The target is the host attachment protein from Burkholderiales, and the sequence shown may be only one domain of it. The binder is a nanobody, and residues are numbered sequentially along each chain.

Target sequence: MEHPMKKTWIVVADEAIARLLEVDDRILKPVEELTDPDAHAKAAEMRHDAHGRRGNSITASAGEAELHQEGQRFAKQVAQRLAQFHQEGRFSSLKVVAAPRFLGYLRQAWSPQVAGIIADELDKDLVKASFDELEKRLLPAHA

Starting binder sequence: EVQLVESGGGVVQPGGSLRLSCVASRIILRDRAVAWYRQTPGNQRDWLATIFNSDYTKYADSVKGRFTVSRDNAKNTVYLQMNSLRPEDTALYYCRDNLDDYWGQGTLVTVSS

In silico complex, binder last:
């Protein structure tokens, strides 16, 4: 069985931002950043509704459902974009770093081709971490 | 040297079951995502299932509900339990270490009436 050349990417994401990163000789290079501006708007609406409309559990339940659906939609967008890059041969191995709830959404959204090559998952929200911190935490010293 | 060795393949009737094993030497599978794939002649390998170091499992839609991946860390082994087998499940089955891209040599499963 032949061992093809490994091209590793890392996705670092939460419900509002996904950072697609290429690993090159222990250095992380940015490839693309995906954002979901609706994630902040829906979170603000939910906090406003809870504050101003307390006592109506239907309203709170509807706001929670909208956040859940938005998280699922953004996870599908991220998974679809990574599937496109994978089809183009841009990576052959993927490490997934995501806020816990968003990791759950991503797990349901991967194409089979991407799902098969996920090498590691870390359930942490590191979207604001520096490249130095990401390199230290996510890249093995030797492999 | 690192080796992954699949076993448990064979000939089975439709509706039957088989359990495949993937045993590793020189690497510890507990710390790795381990995937199962299958391949028919002339086609690319199809991803079936992955078990992660956290024991989280994920399945391709084509096998969800019929196949189960599991791990025995004491034996450094990952299993694929295949139930309700169909003729289209006939293939060469591989395990893969997703961290360093090691593959086994495959074990043949034939489902025929």
């Amino acid at each position: 069985m032949e061992h093809p050349m490994k091209k590793t990417w890392i996705v670092v994401a939460d419900e509002a931002i996904a950072r697609l990163l290429e690993v090159d000789d222990r250095i992380l290079k940015p490839v693309e950043e995906l954002t979901d501006p609706d994630a902040h708007a829906k979170a603000a609406e939910m906090r406003h509704d809870a504050h101003g409309r307390r006592g109506n559990s239907i309203t709170a339940s509807a706001g929670e459902a909208e956040l859940h659906q938005e998280g699922q939609r953004f996870a599908k967008q991220v998974a679809q974009r990574l599937a496109q890059f994978h089809q183009e041969g841009r990576f052959s191995s993927l490490k997934v770093v995501a806020a816990p709830r968003f990791l759950g959404y991503l797990r349901q959204a991967w194409s089979p081709q991407v799902a098969g090559i996920i090498a590691d998952e870390l359930d942490k929200d590191l979207v604001k971490a520096s490249f130095d911190e990401l390199e230290k935490r996510l890249l093995p010293a030797h492999a | 040297e690192v080796q992954l060795v699949e076993s448990g393949g064979g000939v089975v009737q439709p509706g039957g079951s088989l359990r495949l094993s993937c045993v590793a030497s020189r690497i510890i599978l507990r710390d790795r995502a381990v995937a199962w794939y299958r391949q028919t002649p002339g086609n690319q390998r199809d991803w079936l299932a992955t078990i992660f170091n956290s024991d989280y499992t994920k399945y391709a839609d084509s096998v969800k509900g019929r196949f189960t991946v599991s791990r025995d860390n004491a034996k450094n082994t990952v299993y694929l339990q295949m139930n309700s087998l169909r003729p289209e499940d006939t293939a060469l089955y591989y395990c893969r270490d997703n961290l360093d891209d090691y593959w086994g040599q495959g074990t043949l499963v034939t489902v025929s009436s």

Every structure and every outcome described here is computed; no measured affinity stands behind any statement about binding.

The first mutant carries Leu99Ala, a change in CDR3 of the binder that replaces a bulky greasy side chain with a single methyl group. The starting design has no confidently modelled placement on the target, so no contacts can be assigned to Leu99. Applied to this binder, Leu99Ala is predicted to be beneficial for binding the target, by a plain margin, and the mutant becomes the incumbent. In its model, the backbone of Ala99 hydrogen-bonds to Lys6, a loop residue of the target. A smaller side chain may let the CDR3 backbone come closer to the target here, but without a reliable starting pose there is no before-and-after comparison to support this.

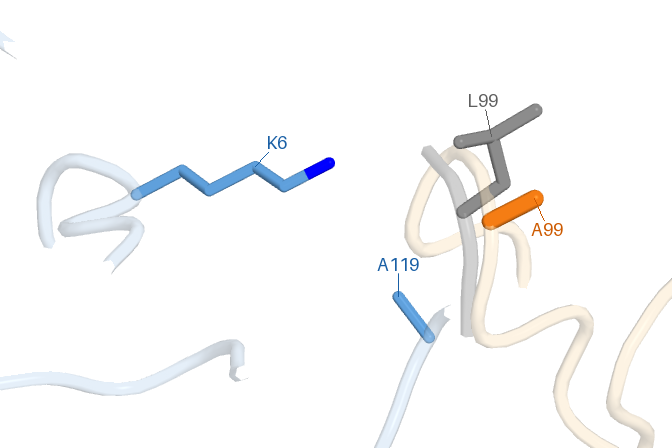
Close-up of Leu99Ala in the binder, with the old side chain in gray, the new one in orange, and target residues Lys6 and Ala119 in blue. Only one of the repeated predictions is pictured each time, with dashes for its possible hydrogen bonds; the text follows the consensus of the predictions, so the two can differ.

The next mutant adds Asn53Arg, in CDR2. In the incumbent, Asn53 hydrogen-bonds to Asp120 of the target and to the backbone of the neighboring Glu121, both on a strand. Swapping in Arg53 is predicted to leave the binder a far stronger binder of the target, and the change is carried forward. Arg53 now packs against Asp120 and forms a salt bridge with it, while binder Lys58 loses its packing on target Ala115. The likely reason is charge: a positive side chain suits an acidic patch better than a neutral amide does.

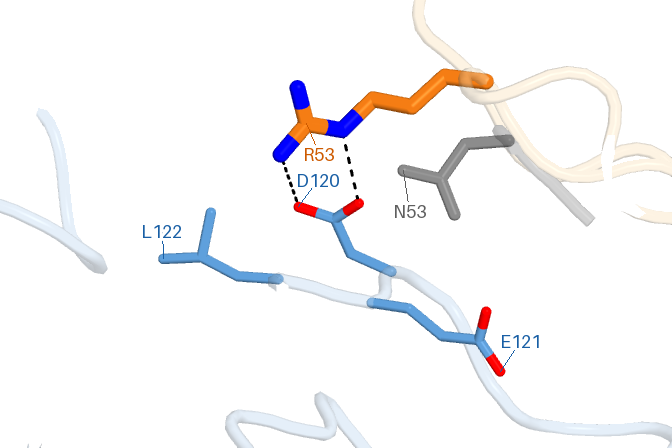
Close-up of Asn53Arg in the binder, with target residues Asp120, Glu121 and Leu122.

Tyr56Arg tests another CDR2 position. Tyr56 of the incumbent lies against Arg107, a helix residue of the target. Once Tyr56Arg is made, the interaction with the target is predicted to be preserved much as in the incumbent, which stays in place. Arg56 still packs on Arg107, although the two carry like charges, and it gains a salt bridge with target Glu121. Nearby in CDR3, binder Arg96 exchanges its hydrogen bond to the backbone of Gly116 for one to the backbone of Ser92 and packs on Ile117. The backbone of Asn98 now bonds to Ser93, and that of Ala99 lets go of Lys6. Attraction to Glu121 may offset repulsion from Arg107, leaving little net effect.

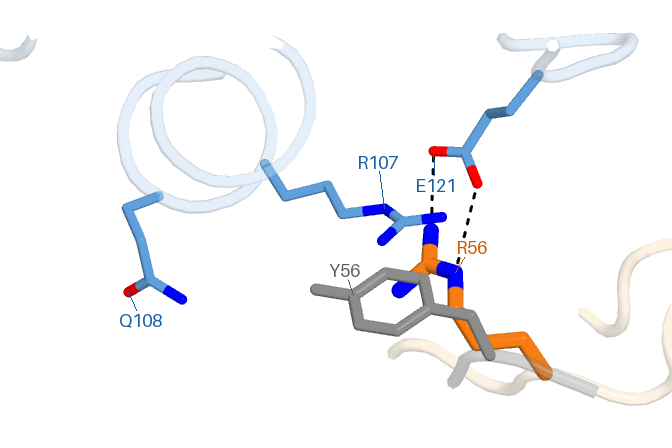
Close-up of Tyr56Arg in the binder, with target residues Arg107, Gln108 and Glu121.

Asn98Asp is a small change in size but not in charge. In the incumbent, the side chain of Asn98, in CDR3, hydrogen-bonds to the backbone of Gly116 and Ile118 and packs on Ala119, all in the stretch of the target where a helix runs into a loop. In short, the Asn98Asp mutant is predicted to bind the target far worse, and it is set aside. The model no longer places the binder with confidence, so no new contacts can be read. A plausible reason is that a negative charge fits poorly where a neutral amide had been bonding to the backbone.

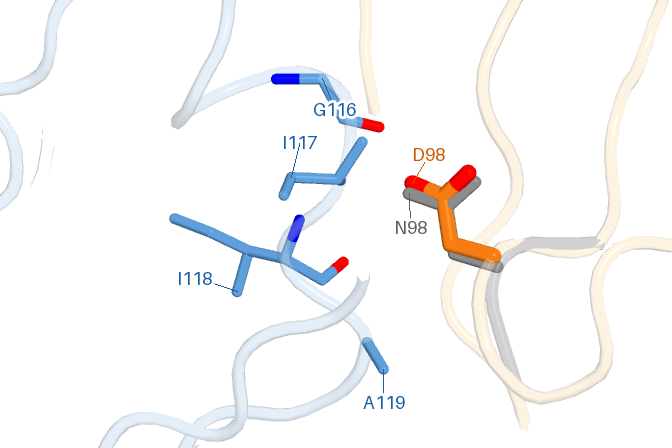
Close-up of Asn98Asp in the binder, with the mutant laid onto the earlier design's pose and target residues Gly116, Ile117, Ile118 and Ala119 shown.

Tyr56Pro returns to the CDR2 residue that packs on target Arg107, replacing the aromatic ring with a small, rigid side chain. Applied to this binder, Tyr56Pro is predicted to be strongly detrimental to binding the target, and the incumbent is kept. Pro56 makes no lasting contact with the target. Binder Lys58 now packs on Arg107, and binder Asp100 forms a salt bridge with Lys6, but neither gain appears to make up the deficit. Losing the broad side chain that covers Arg107 is the likeliest cause.

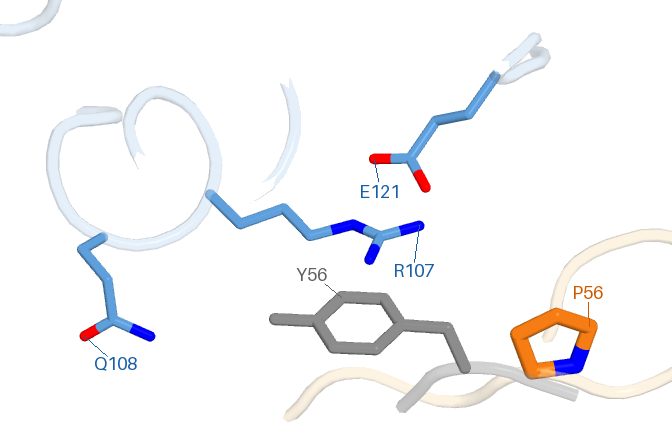
Close-up of Tyr56Pro in the binder, with target residues Arg107, Gln108 and Glu121.

Arg53His alters the CDR2 arginine that packs on target Asp120 and is salt-bridged to it. Swapping in His53 is predicted to leave the binder a far weaker binder of the target, so Arg53 remains. His53 keeps only a hydrogen bond to Asp120. Histidine is mostly uncharged at neutral pH, which probably makes it a poorer partner for an acid. This agrees with Asn53, which also hydrogen-bonds to Asp120 and is also predicted to be much inferior to arginine.

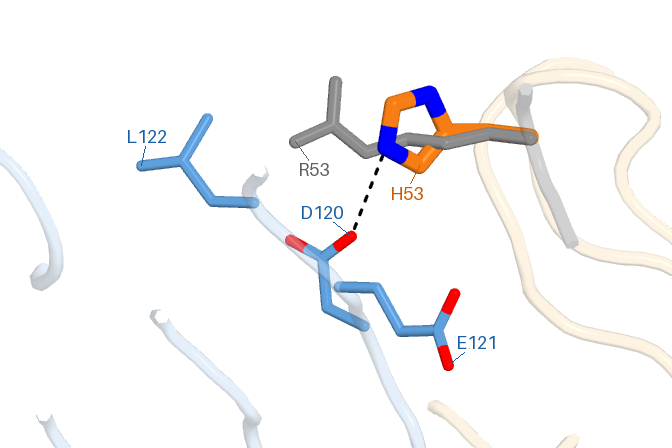
Close-up of Arg53His in the binder, with target residues Asp120, Glu121 and Leu122.

Tyr56Asp places a short acidic side chain where the incumbent has its tyrosine packed on target Arg107. Once Tyr56Asp is made, the interaction with the target is predicted to be severely undermined, and the change is not kept. Asp56 does form a salt bridge with Arg107, and binder Asp100 gains one with Lys6, yet Asp56 also sits near Glu121, which carries the same charge. Loss of packing on Arg107 is a reasonable explanation: proline and aspartate both lose it and both fare badly, while arginine retains it and holds level.

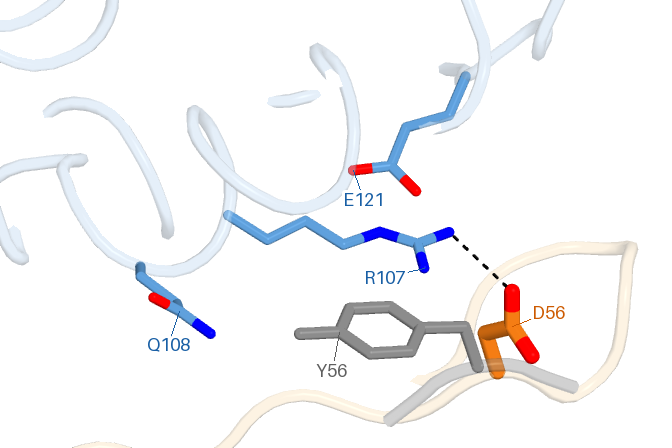
Close-up of Tyr56Asp in the binder, with target residues Arg107, Gln108 and Glu121.

Phe52Ile swaps an aromatic side chain in CDR2 for a branched aliphatic one. Phe52 of the incumbent packs on target residues Ile118 and Glu121. The Phe52Ile mutant, in brief, is predicted to bind the target far worse, and phenylalanine stays. Ile52 packs on the same two residues. Elsewhere, binder Thr50 gains a hydrogen bond to the backbone of Ala115, while Arg96 moves its own from the backbone of Gly116 to that of Ser92 and packs on Ile117. These contacts do not explain so large a drop; loss of the flat aromatic ring is the simplest guess.

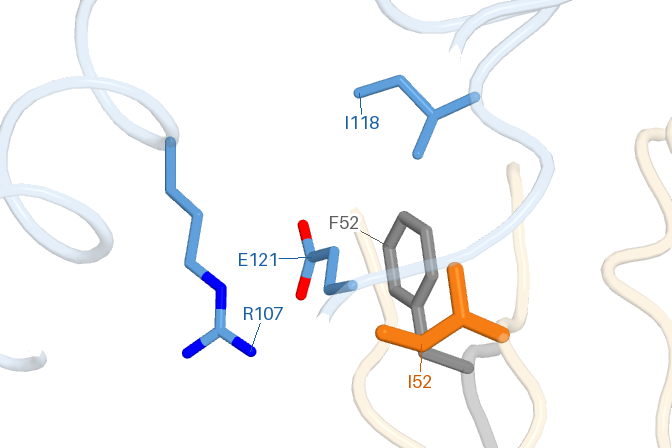
Close-up of Phe52Ile in the binder, with target residues Arg107, Ile118 and Glu121.

Ala33Val adds a little bulk in CDR1, where Ala33 of the incumbent packs on target Ala119. Applied to this binder, Ala33Val is predicted to be highly detrimental to binding the target, and alanine is retained. Val33 still packs on Ala119, but two neighbors in the binder lose contacts: Arg53 no longer packs on Asp120, and Asn98 no longer packs on Ala119. The larger side chain may crowd a tight spot and disturb the residues around it.

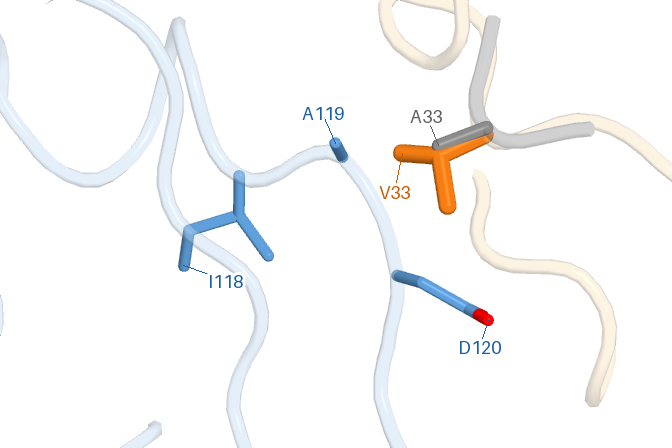
Close-up of Ala33Val in the binder, with target residues Ile118, Ala119 and Asp120.

Ser54Arg puts a long, positively charged side chain next to Arg53 in CDR2. Ser54 of the incumbent makes only marginal contact with target Arg107. Swapping in Arg54 is predicted to leave the binder a far weaker binder of the target, and serine is kept. Arg54 finds no lasting partner. The CDR3 contacts shift exactly as they do with Tyr56Arg, a mutant predicted to hold level, so that shift does not explain the loss. An extra positive charge in the neighborhood of Arg107 may contribute, but the contacts leave the cause open.

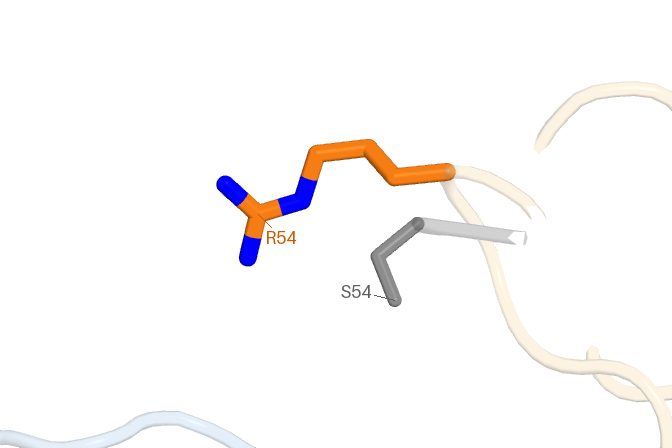
Close-up of Ser54Arg in the binder, with the old binder laid onto the new pose and no target residue close enough to be drawn.

Phe52Val is a second aliphatic replacement for the CDR2 phenylalanine that packs on target Ile118 and Glu121. Once Phe52Val is made, the interaction with the target is predicted to be undermined, plainly though not drastically, and the incumbent stands. Val52 keeps its packing on Glu121 but loses Ile118. Binder Thr50 gains a hydrogen bond to the backbone of Ala115, Lys58 packs on Ala115, and Arg96 gains a hydrogen bond to the backbone of Ser92. Loss of the aromatic ring fits both aliphatic variants, although it does not say why isoleucine is predicted to fare worse than the smaller valine.

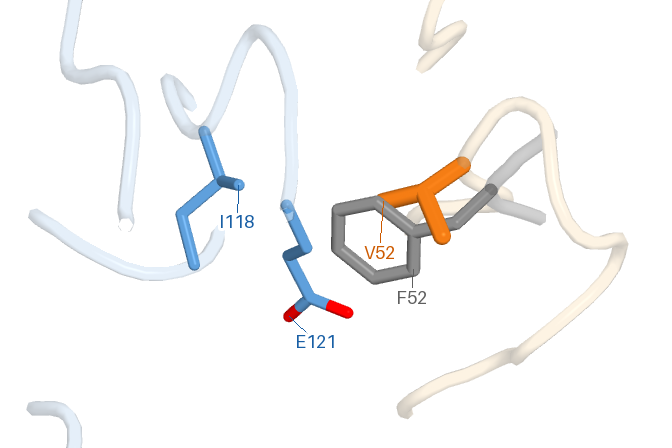
Close-up of Phe52Val in the binder, with target residues Ile118 and Glu121.

Asn98Gly removes the whole side chain from the CDR3 position that hydrogen-bonds to the backbone of target Gly116 and Ile118 and packs on Ala119. As for the Asn98Gly mutant, it is predicted to bind the target far worse, and asparagine is retained. Gly98 has only fleeting contact with Ser93 and Ala119. With no side chain, it can supply neither the hydrogen bonds nor the packing, which probably accounts for the loss.

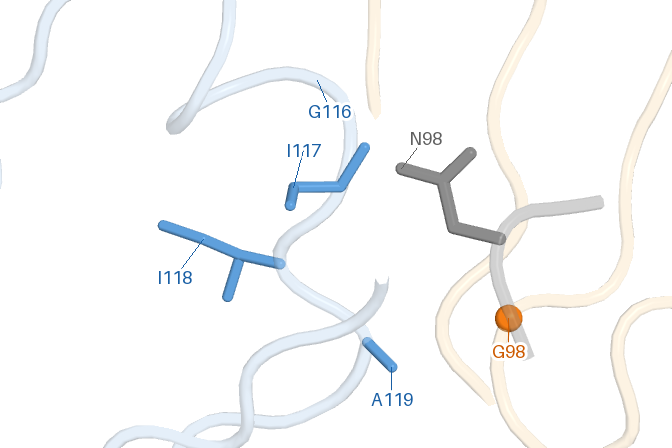
Close-up of Asn98Gly in the binder, with target residues Gly116, Ile117, Ile118 and Ala119.

Asp100Asn removes a negative charge in CDR3 while hardly altering the side chain's size. Asp100 of the incumbent lies at the edge of contact with target Lys6. Applied to this binder, Asp100Asn is predicted to be detrimental to binding the target, by a plain margin, and aspartate stays. Asn100 has the same marginal contact with Lys6, so the contacts themselves show no difference. Weaker long-range attraction to the positively charged lysine is a possible reason.

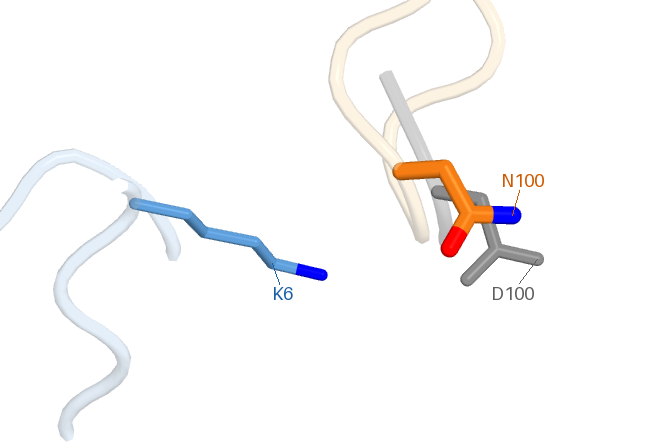
Close-up of Asp100Asn in the binder, with target residue Lys6.

Lys58Leu exchanges a charged CDR2 side chain for a greasy one. In the incumbent, Lys58 only grazes target Arg107. Swapping in Leu58 is predicted to leave the binder a stronger binder of the target, by a plain margin, and the mutant becomes the incumbent, now carrying Ala99, Arg53 and Leu58. Leu58 packs firmly on Arg107. An uncharged side chain can probably rest against the arginine without the repulsion that lysine would bring.

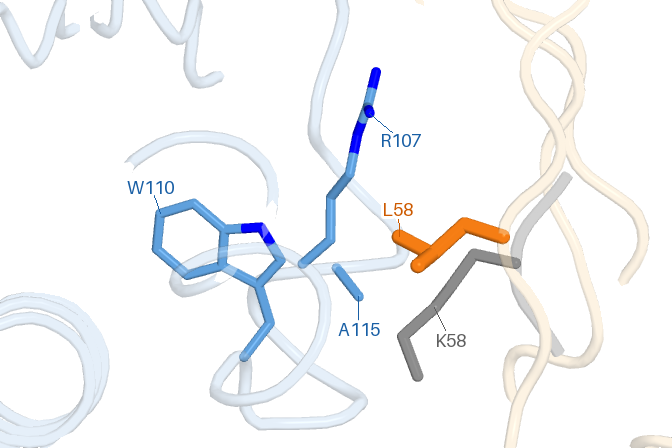
Close-up of Lys58Leu in the binder, with target residues Arg107, Trp110 and Ala115.

Asn98Leu replaces the CDR3 asparagine, with its hydrogen bonds to the backbone of target Gly116 and Ile118 and its packing on Ala119, by a nonpolar side chain of similar length. Once Asn98Leu is made, the interaction with the target is predicted to be preserved about as in the incumbent, which is not replaced. Leu98 still packs on Ala119 but cannot make the hydrogen bonds. Binder Tyr37 also loses its packing on Gly116, and Arg96 its hydrogen bond to the Gly116 backbone. Greasy contact may compensate for the lost polar contacts, something glycine could not offer.

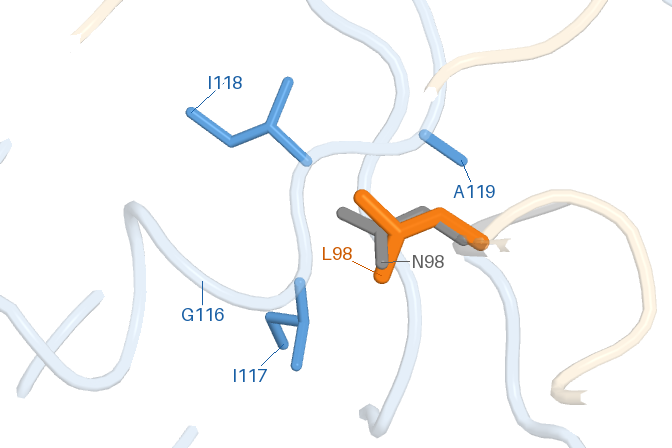
Close-up of Asn98Leu in the binder, with target residues Gly116, Ile117, Ile118 and Ala119.

Leu58Glu puts an acidic side chain at the CDR2 position where leucine now packs on target Arg107. The Leu58Glu mutant, put simply, is predicted to bind the target worse, by a plain margin, and leucine is kept. Glu58 loses the packing on Arg107 and lies close to Glu121, a residue of like charge. Repulsion from that acid, together with the lost nonpolar contact, is the probable reason.

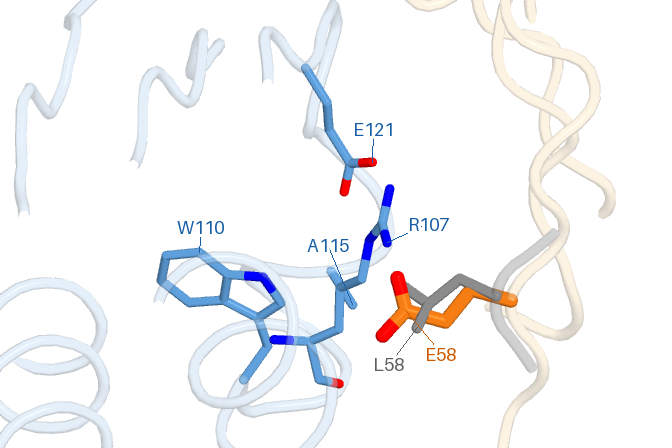
Close-up of Leu58Glu in the binder, with target residues Arg107, Trp110, Ala115 and Glu121.

The best design overall is therefore the Lys58Leu mutant, which differs from the starting binder by Leu99Ala, Asn53Arg and Lys58Leu. It is predicted to bind far better than the start, and its modelled interface is confident.

Final binder sequence: EVQLVESGGGVVQPGGSLRLSCVASRIILRDRAVAWYRQTPGNQRDWLATIFRSDYTLYADSVKGRFTVSRDNAKNTVYLQMNSLRPEDTALYYCRDNADDYWGQGTLVTVSS

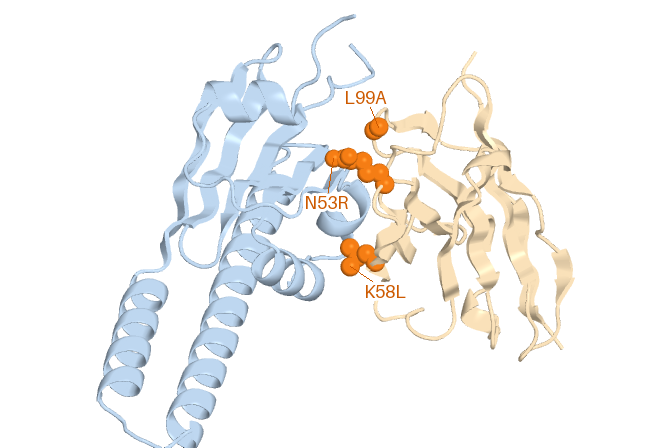
The whole final complex, with the target in pale blue, the binder in pale orange, and the side chains that differ from the start as orange spheres.

Taken together, the predictions favor a binder that meets this target with a positive charge at one point and well-fitted, mostly uncharged side chains around it. Position 53 calls for arginine, facing Asp120; asparagine and histidine, which only hydrogen-bond there, are both predicted to be much poorer. Position 52 favors phenylalanine against Ile118 and Glu121, and aliphatic replacements are best avoided. Position 56 needs a side chain that covers Arg107: tyrosine and arginine are predicted to serve about equally, whereas proline and aspartate fail to pack there. Position 58, beside the same arginine, favors leucine over either lysine or glutamate. Position 98 accepts asparagine, which bonds to the backbone of Gly116 and Ile118, or leucine, which packs on Ala119, but not aspartate or glycine. Small residues are favored at position 33, where even valine appears too large, and at position 99, where alanine is preferred to leucine for reasons the models cannot settle. Serine at 54 and aspartate at 100 are also better left alone, though their contacts are slight and the causes uncertain. In the final model, Tyr37, Trp47 and Arg96 of the binder complete the interface around Pro112, Ala115 and Gly116; none of the three has been varied, so their importance is inferred from contacts alone. The main things to avoid are acidic side chains at positions 56, 58 and 98, added bulk at 33, and an additional arginine at 54.